User: A phenylalanine on one helix of my target, the enamine deaminase RidA from Alphaproteobacteria, sits amid acidic neighbors. How does a 77-residue minibinder meet it?

Target: MKRTEETILKIHNPHTIAPPVAFYSQGIEVPAGARTLHIAGVLGVMPEGTMPIGFEAQHLQIWLNVIEILKSADMDVSDLVRLNVFSLDPSDVFMVSEGRQRFLNGHKPVSTYLAIKGLARPEFLVEMDAVAVKVD

Starting binder: MDLSKYDLDDAEEFKKALLIAIEKLKNGEFSPEEAKDILMAFARQMSRPGIIYPEEVVEVFEEFKKVFREYYLPKFQ

Folding the sequences together gives this model.
């Protein structure tokens, strides 16, 4: 058996630019041969098909849904390399940063947050897409 | 503002705390860091699994966020 190497993804936060202003990495390098999971825009829809009211409840459900998608690929949050989060109220930025700290257990994917004009329907207040990679 | 005086799990108490906090935001009674700390305490409460607040309480929290955005968010940009 053995021994397979565990390839740790290489993080690039160069000291020649300002450091990250929030909970993220500036660059992540993925080695050849890693399998890649592209996660489409996830909404805060609950398993029974309903959308909770408010950014906070939708944002929580998005994380739970992302975790289930990762599980389906035999991955977990430590395999996330990129997150994109879109919401309607720029005050949400603090809770977006809190969500990363709450769910990522110290892991810092590269990340973009945008406050945008709108999502596909008016009841959608937040959406997240992601990329995960794993070297098995 | 001392949020420990309110049982935020109770919808009426949470609504009361929200309305008082909105007034204090509008009156400039919080430092920017105090306003952010209050926002985060309320947002964390709204993010707890297993607690569902009536729509009217969610709407009051959305009003709190609008007032925060108008009066305080620019102080963090």
């Amino acid at each position: 058996m053995k021994r397979t190497e565990e390839t740790i993804l290489k993080i690039h936060n160069p000291h020649t630019i300002a450091p990250p202003v929030a909970f993220y990495s500036q660059g992540i390098e993925v080695p050849a041969g890693a399998r890649t999971l592209h996660i489409a825009g996830v909404l805060g829809v609950m398993p029974e098909g309903t959308m909770p009211i408010g950014f906070e409840a939708q944002h929580l459900q998005i994380w739970l849904n992302v975790i289930e998608i990762l599980k389906s690929a035999d991955m977990d949050v430590s395999d996330l390399v990129r997150l994109n989060v879109f919401s309607l109220d720029p005050s949400d930025v603090f809770m977006v940063s809190e969500g990363r700290q709450r769910f990522l257990n110290g892991h810092k994917p590269v990340s973009t947050y945008l406050a945008i004009k709108g999502l596909a329907r008016p009841e959608f207040l937040v959406e997240m897409d992601a990329v995960a990679v794993k070297v098995d | 503002m001392d949020l420990s005086k309110y049982d935020l799990d109770d919808a009426e108490e949470f609504k009361k705390a929200l309305l008082i906090a909105i007034e204090k935001l509008k009156n400039g009674e919080f430092s920017p860091e105090e306003a952010k700390d209050i926002l985060m305490a309320f947002a964390r409460q709204m993010s707890r699994p297993g607690i569902i607040y009536p729509e009217e309480v969610v709407e009051v929290f959305e009003e709190f966020k609008k007032v925060f955005r108008e009066y305080y968010l620019p102080k963090f940009q």

Reply: The binder's second and third helices surround that ring, the target's Phe94, with Lys36, Leu39, Met40, Phe68, Leu73 and Phe76. Every structure and binding effect discussed here is computed, not measured.

User: The first mutant carries Ala43→Ile/Glu55→Lys in the binder. What happens?

Reply: Predicted affinity rises sharply, making this the baseline. Ala43 touches the target's Glu56 and Met95, whereas isoleucine reaches its Phe55 and Met95, plausibly filling a hydrophobic patch better. Binder position 55 loses contact with the target's Ile53. The binder also shifts, trading contacts at its Met46, Ser47 and Pro49 for others, including a salt bridge from its Arg44 to the target's Glu56. Neither replacement can be credited alone.

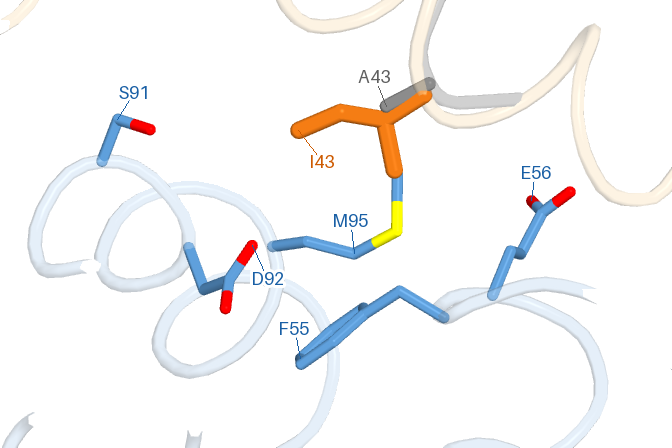
Ala43→Ile near the target's Phe55, Glu56 and Met95, with the old binder overlaid on the new pose (old side chain gray, new orange, target blue). Each close-up shows one of several predicted models, with close polar atoms joined by dashes; only those that persist from model to model count as bonds in the text.

User: What about Phe76→Trp?

Reply: It is predicted to diminish binding. Both rings lie against the target's Phe94, so the bulkier indole may simply fit less well.

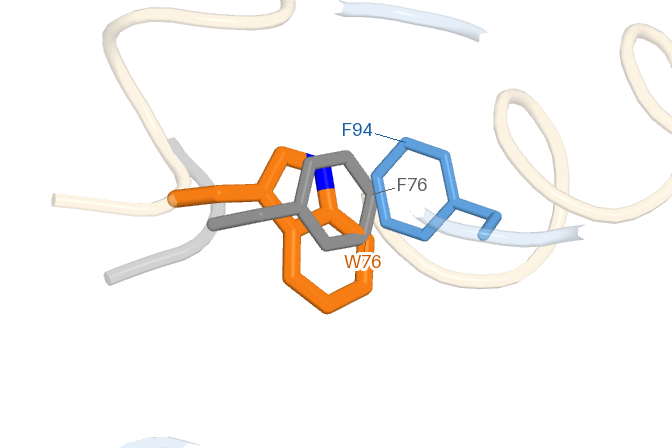
Phe76→Trp beside the target's Phe94.

User: And Leu39→Val/Phe68→Tyr/Leu73→Val?

Reply: This mutant ranks far lower, with no reliable placement on the target. All three original residues touch the target's Ser91 and Phe94. Shortening the leucines and adding a hydroxyl may spoil that nonpolar cluster.

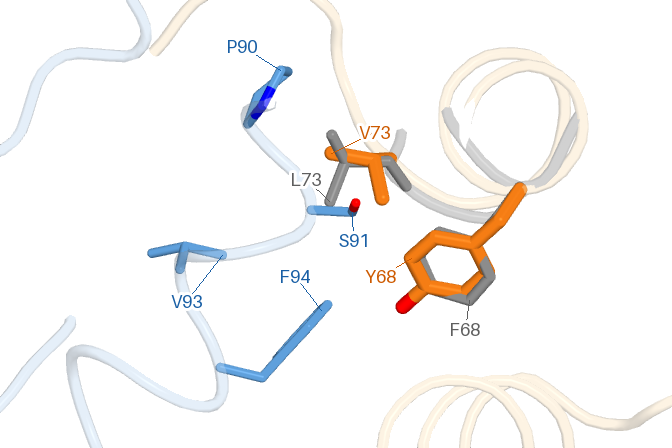
Leu73→Val and Phe68→Tyr overlaid on the earlier pose, near the target's Pro90, Ser91 and Phe94.

User: How does Leu39→Ile/Met40→Ile/Lys65→Met fare?

Reply: It is predicted to be very damaging, and its pose is uncertain. In the baseline, Leu39 and Met40 flank the target's Phe94, while Lys65 rests against its Asp89. Branching near the helix backbone or losing the charge could be responsible.

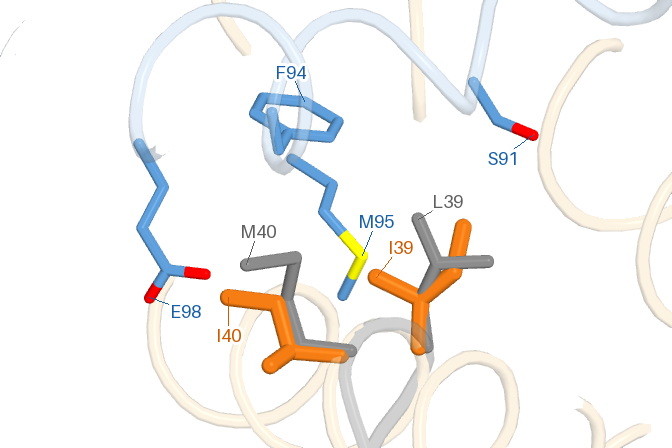
Met40→Ile and Leu39→Ile on the earlier pose, by the target's Ser91, Phe94, Met95 and Glu98.

User: What does Lys65→Gly do alone?

Reply: Predicted affinity falls steeply, and no dependable pose emerges. Glycine removes a positive side chain from beside the target's Asp89 and may also loosen the binder's helix.

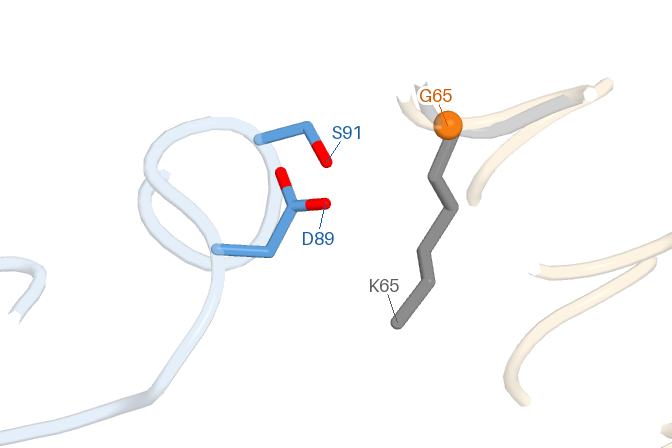
Lys65→Gly on the earlier pose, near the target's Asp89 and Ser91.

User: And Glu29→Ser/Glu62→Lys/Lys65→Arg?

Reply: The combination is predicted to boost binding and becomes the baseline. Where lysine merely leans on the target's Asp89, Arg65 forms salt bridges with Asp89 and Asp92 and a hydrogen bond to Ser91, as suits its broad guanidinium group. Replacing the binder's Glu62 removes a negative charge near Asp89, while position 29 has no lasting contact. Their separate shares are unknown.

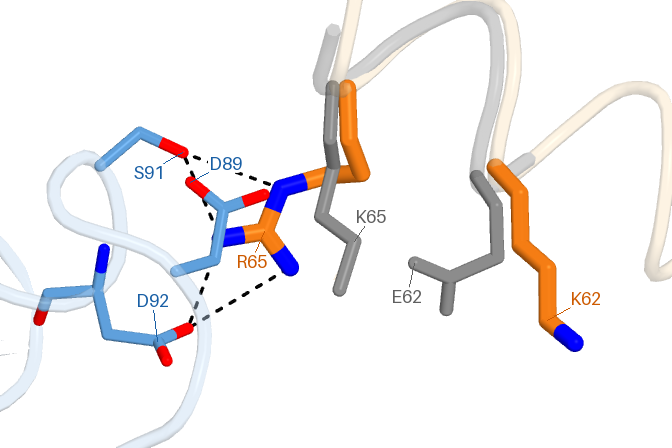
Lys65→Arg and Glu62→Lys with the target's Asp89, Ser91 and Asp92.

User: What comes of Met46→Leu/Phe76→Leu?

Reply: It is predicted to destabilize the complex greatly. Either residue at binder position 46 only grazes the target's Ile53 and Gly54, and Leu76 still meets its Phe94. Losing ring-to-ring packing may matter, but the contacts leave the cause open.

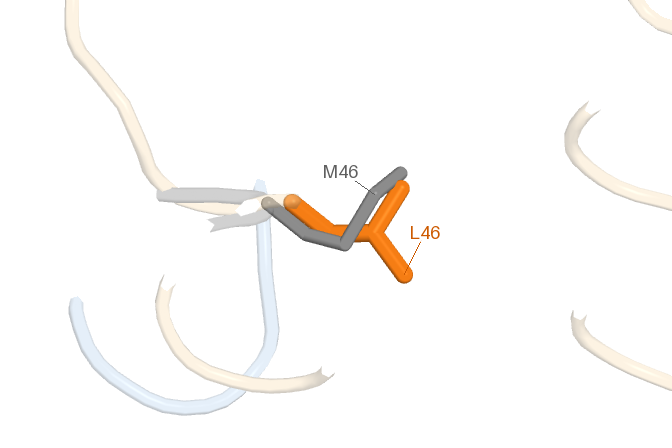
Met46→Leu, with no target residue close enough to draw.

User: What about Arg44→Leu/Phe76→Tyr?

Reply: This mutant ranks much lower and cannot be placed with confidence. Leucine cannot make Arg44's salt bridges to the target's Glu56 and Glu98, and tyrosine adds a polar group to the ring facing its Phe94. Either could contribute.

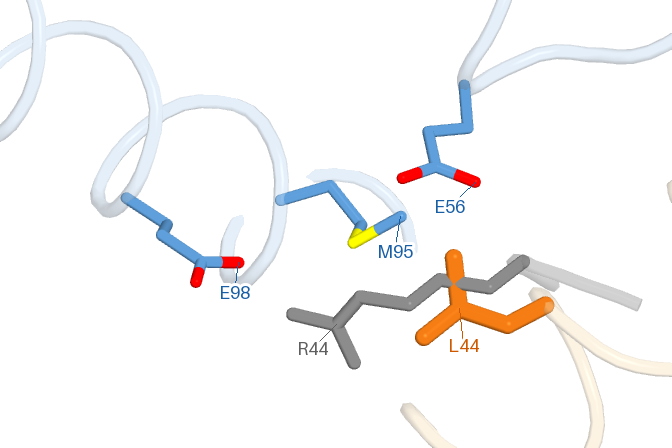
Arg44→Leu near the target's Glu56, Met95 and Glu98.

User: Does Lys16→Glu matter?

Reply: Predicted affinity is essentially unchanged, so the baseline stays. This position, on the binder's first helix, makes no steady target contact with either charge.

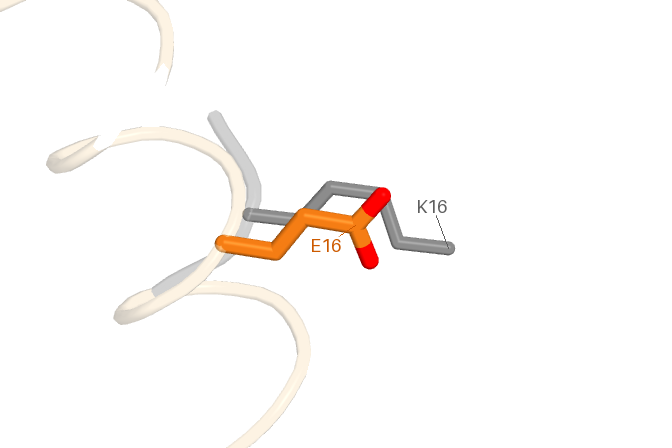
Lys16→Glu, with no target residue near enough to show.

User: And Arg44→His/Phe76→Val?

Reply: The pair is predicted to diminish binding severely. Histidine hydrogen-bonds to the target's Glu56 but gives up arginine's salt bridges and its contact with Met95. Valine still touches the target's Phe94, presumably with less surface than a ring offers.

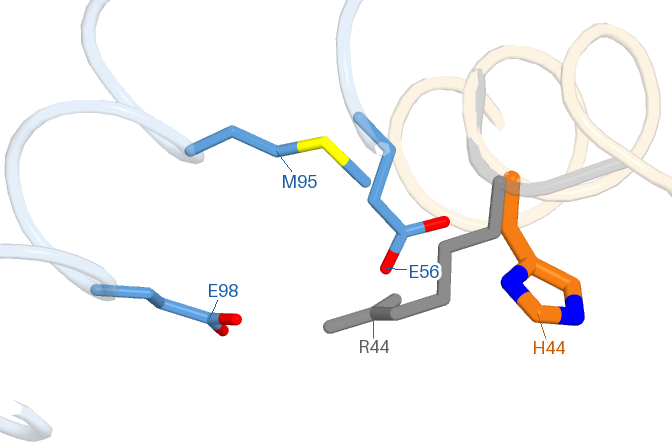
Arg44→His near the target's Glu56, Met95 and Glu98.

User: What does Phe61→Tyr do?

Reply: It is predicted to be advantageous and joins the baseline. Neither ring holds a steady contact with the target in this pose, so the contacts do not explain the gain.

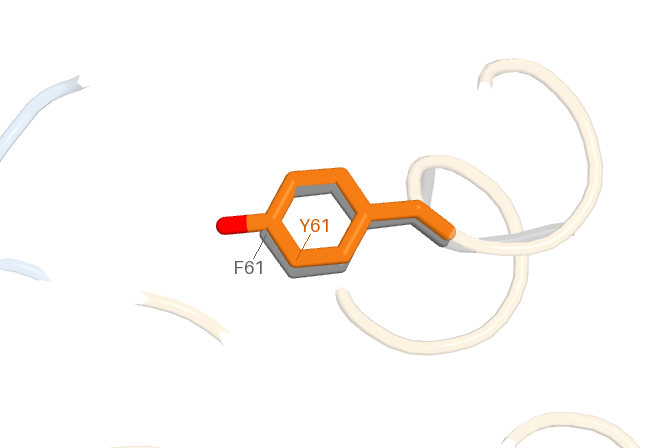
Phe61→Tyr, with no target residue within drawing range.

User: How about Met40→Val/Ile52→Asp/Arg65→Lys?

Reply: Predicted affinity falls a long way, and the binding mode is unresolved. Valine shortens a side chain touching the target's Phe94, aspartate puts a charge where Ile52 meets its Ile53, and lysine probably cannot reproduce arginine's polar network.

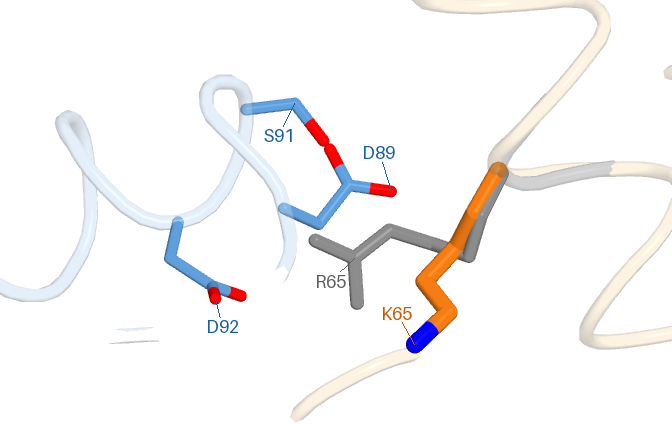
Arg65→Lys on the earlier pose, with the target's Asp89, Ser91 and Asp92.

User: And Ile52→Phe/Arg65→Met?

Reply: This mutant ranks far below the baseline. Phe52 keeps the contact with the target's Ile53. Met65 still touches the target's Asp89 but loses the salt bridges and the hydrogen bond to Ser91, the likelier cause.

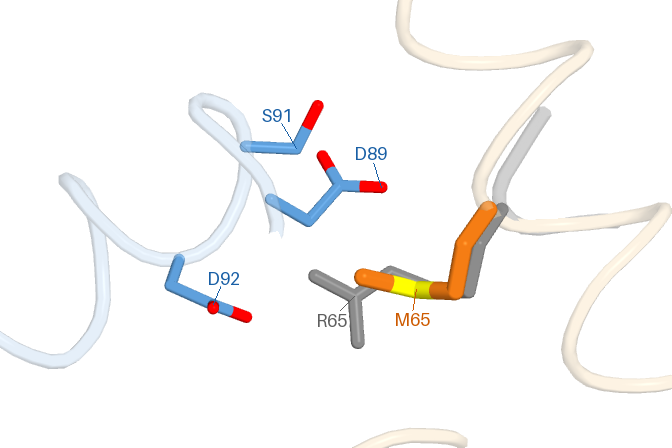
Arg65→Met beside the target's Asp89, Ser91 and Asp92.

User: What happens with Met40→Phe/Met46→Phe/Arg65→Ser?

Reply: It is predicted to destabilize the complex badly, leaving no trustworthy pose. Rigid rings replace flexible methionines, one central and one peripheral, and serine is probably too short to reach the target's aspartates.

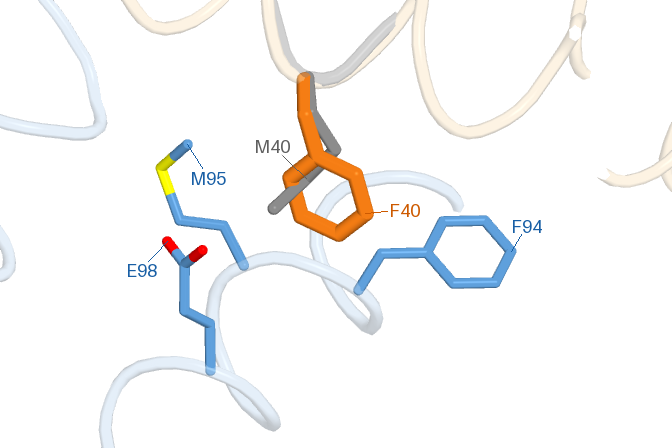
Met40→Phe on the earlier pose, by the target's Phe94, Met95 and Glu98.

User: And Met40→Tyr/Leu73→Gln?

Reply: The pair is predicted to be highly damaging, and its placement is doubtful. Met40 lies across the target's Phe94, Met95 and Glu98, and Leu73 against its Pro90, Ser91 and Phe94. Both replacements bring polar groups into largely nonpolar packing, which may disrupt it.

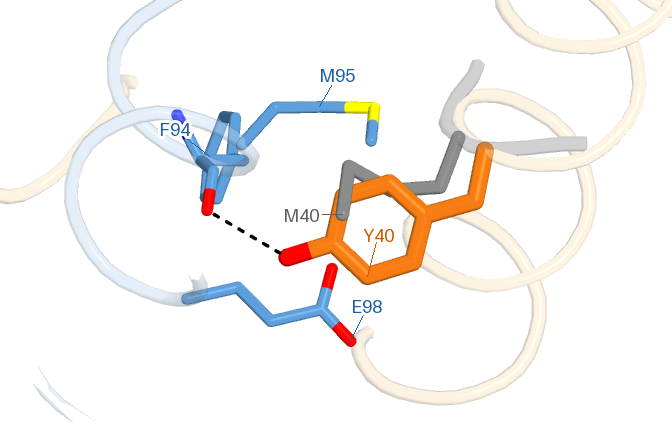
Met40→Tyr near the target's Phe94, Met95 and Glu98.

User: What about Leu39→Ile/Met46→Ala?

Reply: Predicted affinity falls heavily, with no convincing pose. Isoleucine changes the shape presented to the target's Ser91 and Phe94. Met46 only brushes the target, though trimming it could affect the binder's own packing.

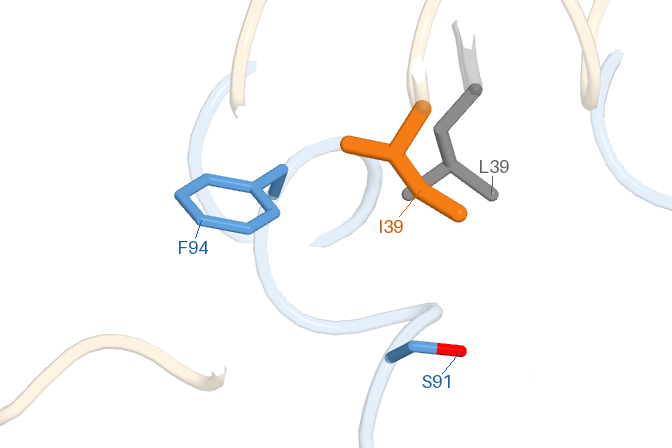
Leu39→Ile by the target's Ser91 and Phe94.

User: And Arg44→Leu by itself?

Reply: It ranks lower, though not drastically. Leucine preserves packing against the target's Glu56 and Met95 but loses the salt bridges to Glu56 and Glu98, suggesting that the charge itself helps.

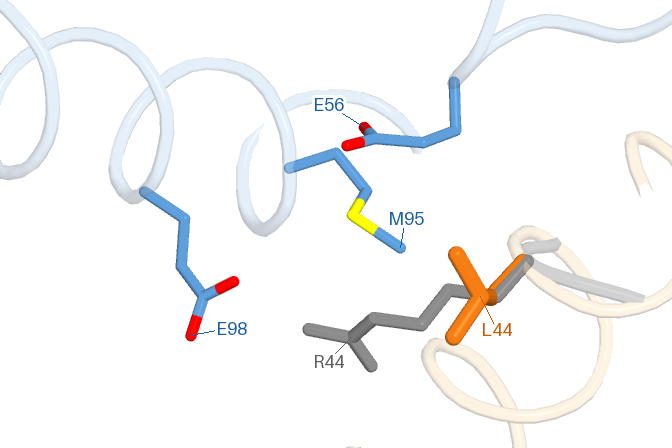
Arg44→Leu alone, with the target's Glu56, Met95 and Glu98.

User: Which design is best overall?

Reply: The baseline carrying Glu29→Ser/Ala43→Ile/Glu55→Lys/Phe61→Tyr/Glu62→Lys/Lys65→Arg ranks far above the start, with a confidently predicted interface.

Final binder: MDLSKYDLDDAEEFKKALLIAIEKLKNGSFSPEEAKDILMAFIRQMSRPGIIYPKEVVEVYKEFRKVFREYYLPKFQ

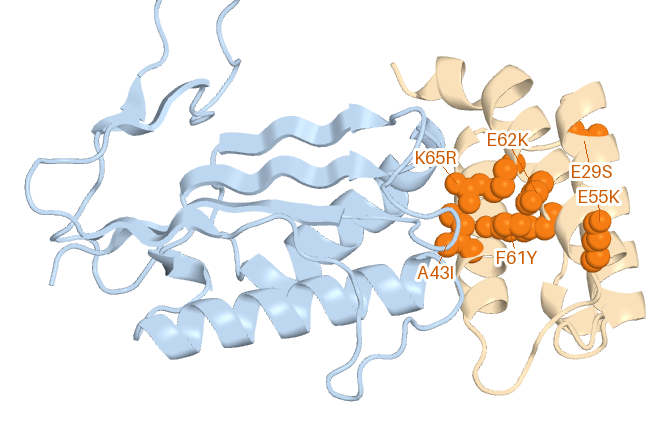
The final complex, with the target pale blue, the binder pale orange and side chains that differ from the start as orange spheres.

User: So what does this target want from a binder?

Reply: The predictions favor a nonpolar center with positive charges beside it. Binder residues Leu39, Met40, Phe68, Leu73 and Phe76 enclose the target's Phe94, Ile43 covers its Phe55 and Met95, and Ile52 meets its Ile53. Arginine suits binder position 44, facing the target's Glu56 and Glu98, and position 65, facing its Asp89, Ser91 and Asp92. The binder's Arg69 also pairs with Asp89, and its Ser47 hydrogen-bonds to the target backbone around Gly54. Tyrosine is favored at binder position 61, for unclear reasons.

The predictions argue against removing the positive charge at binder position 44 or 65, or enlarging Phe76 to tryptophan. Smaller, differently shaped or more polar residues around the target's Phe94 also look unfavorable, though that evidence comes from combined replacements.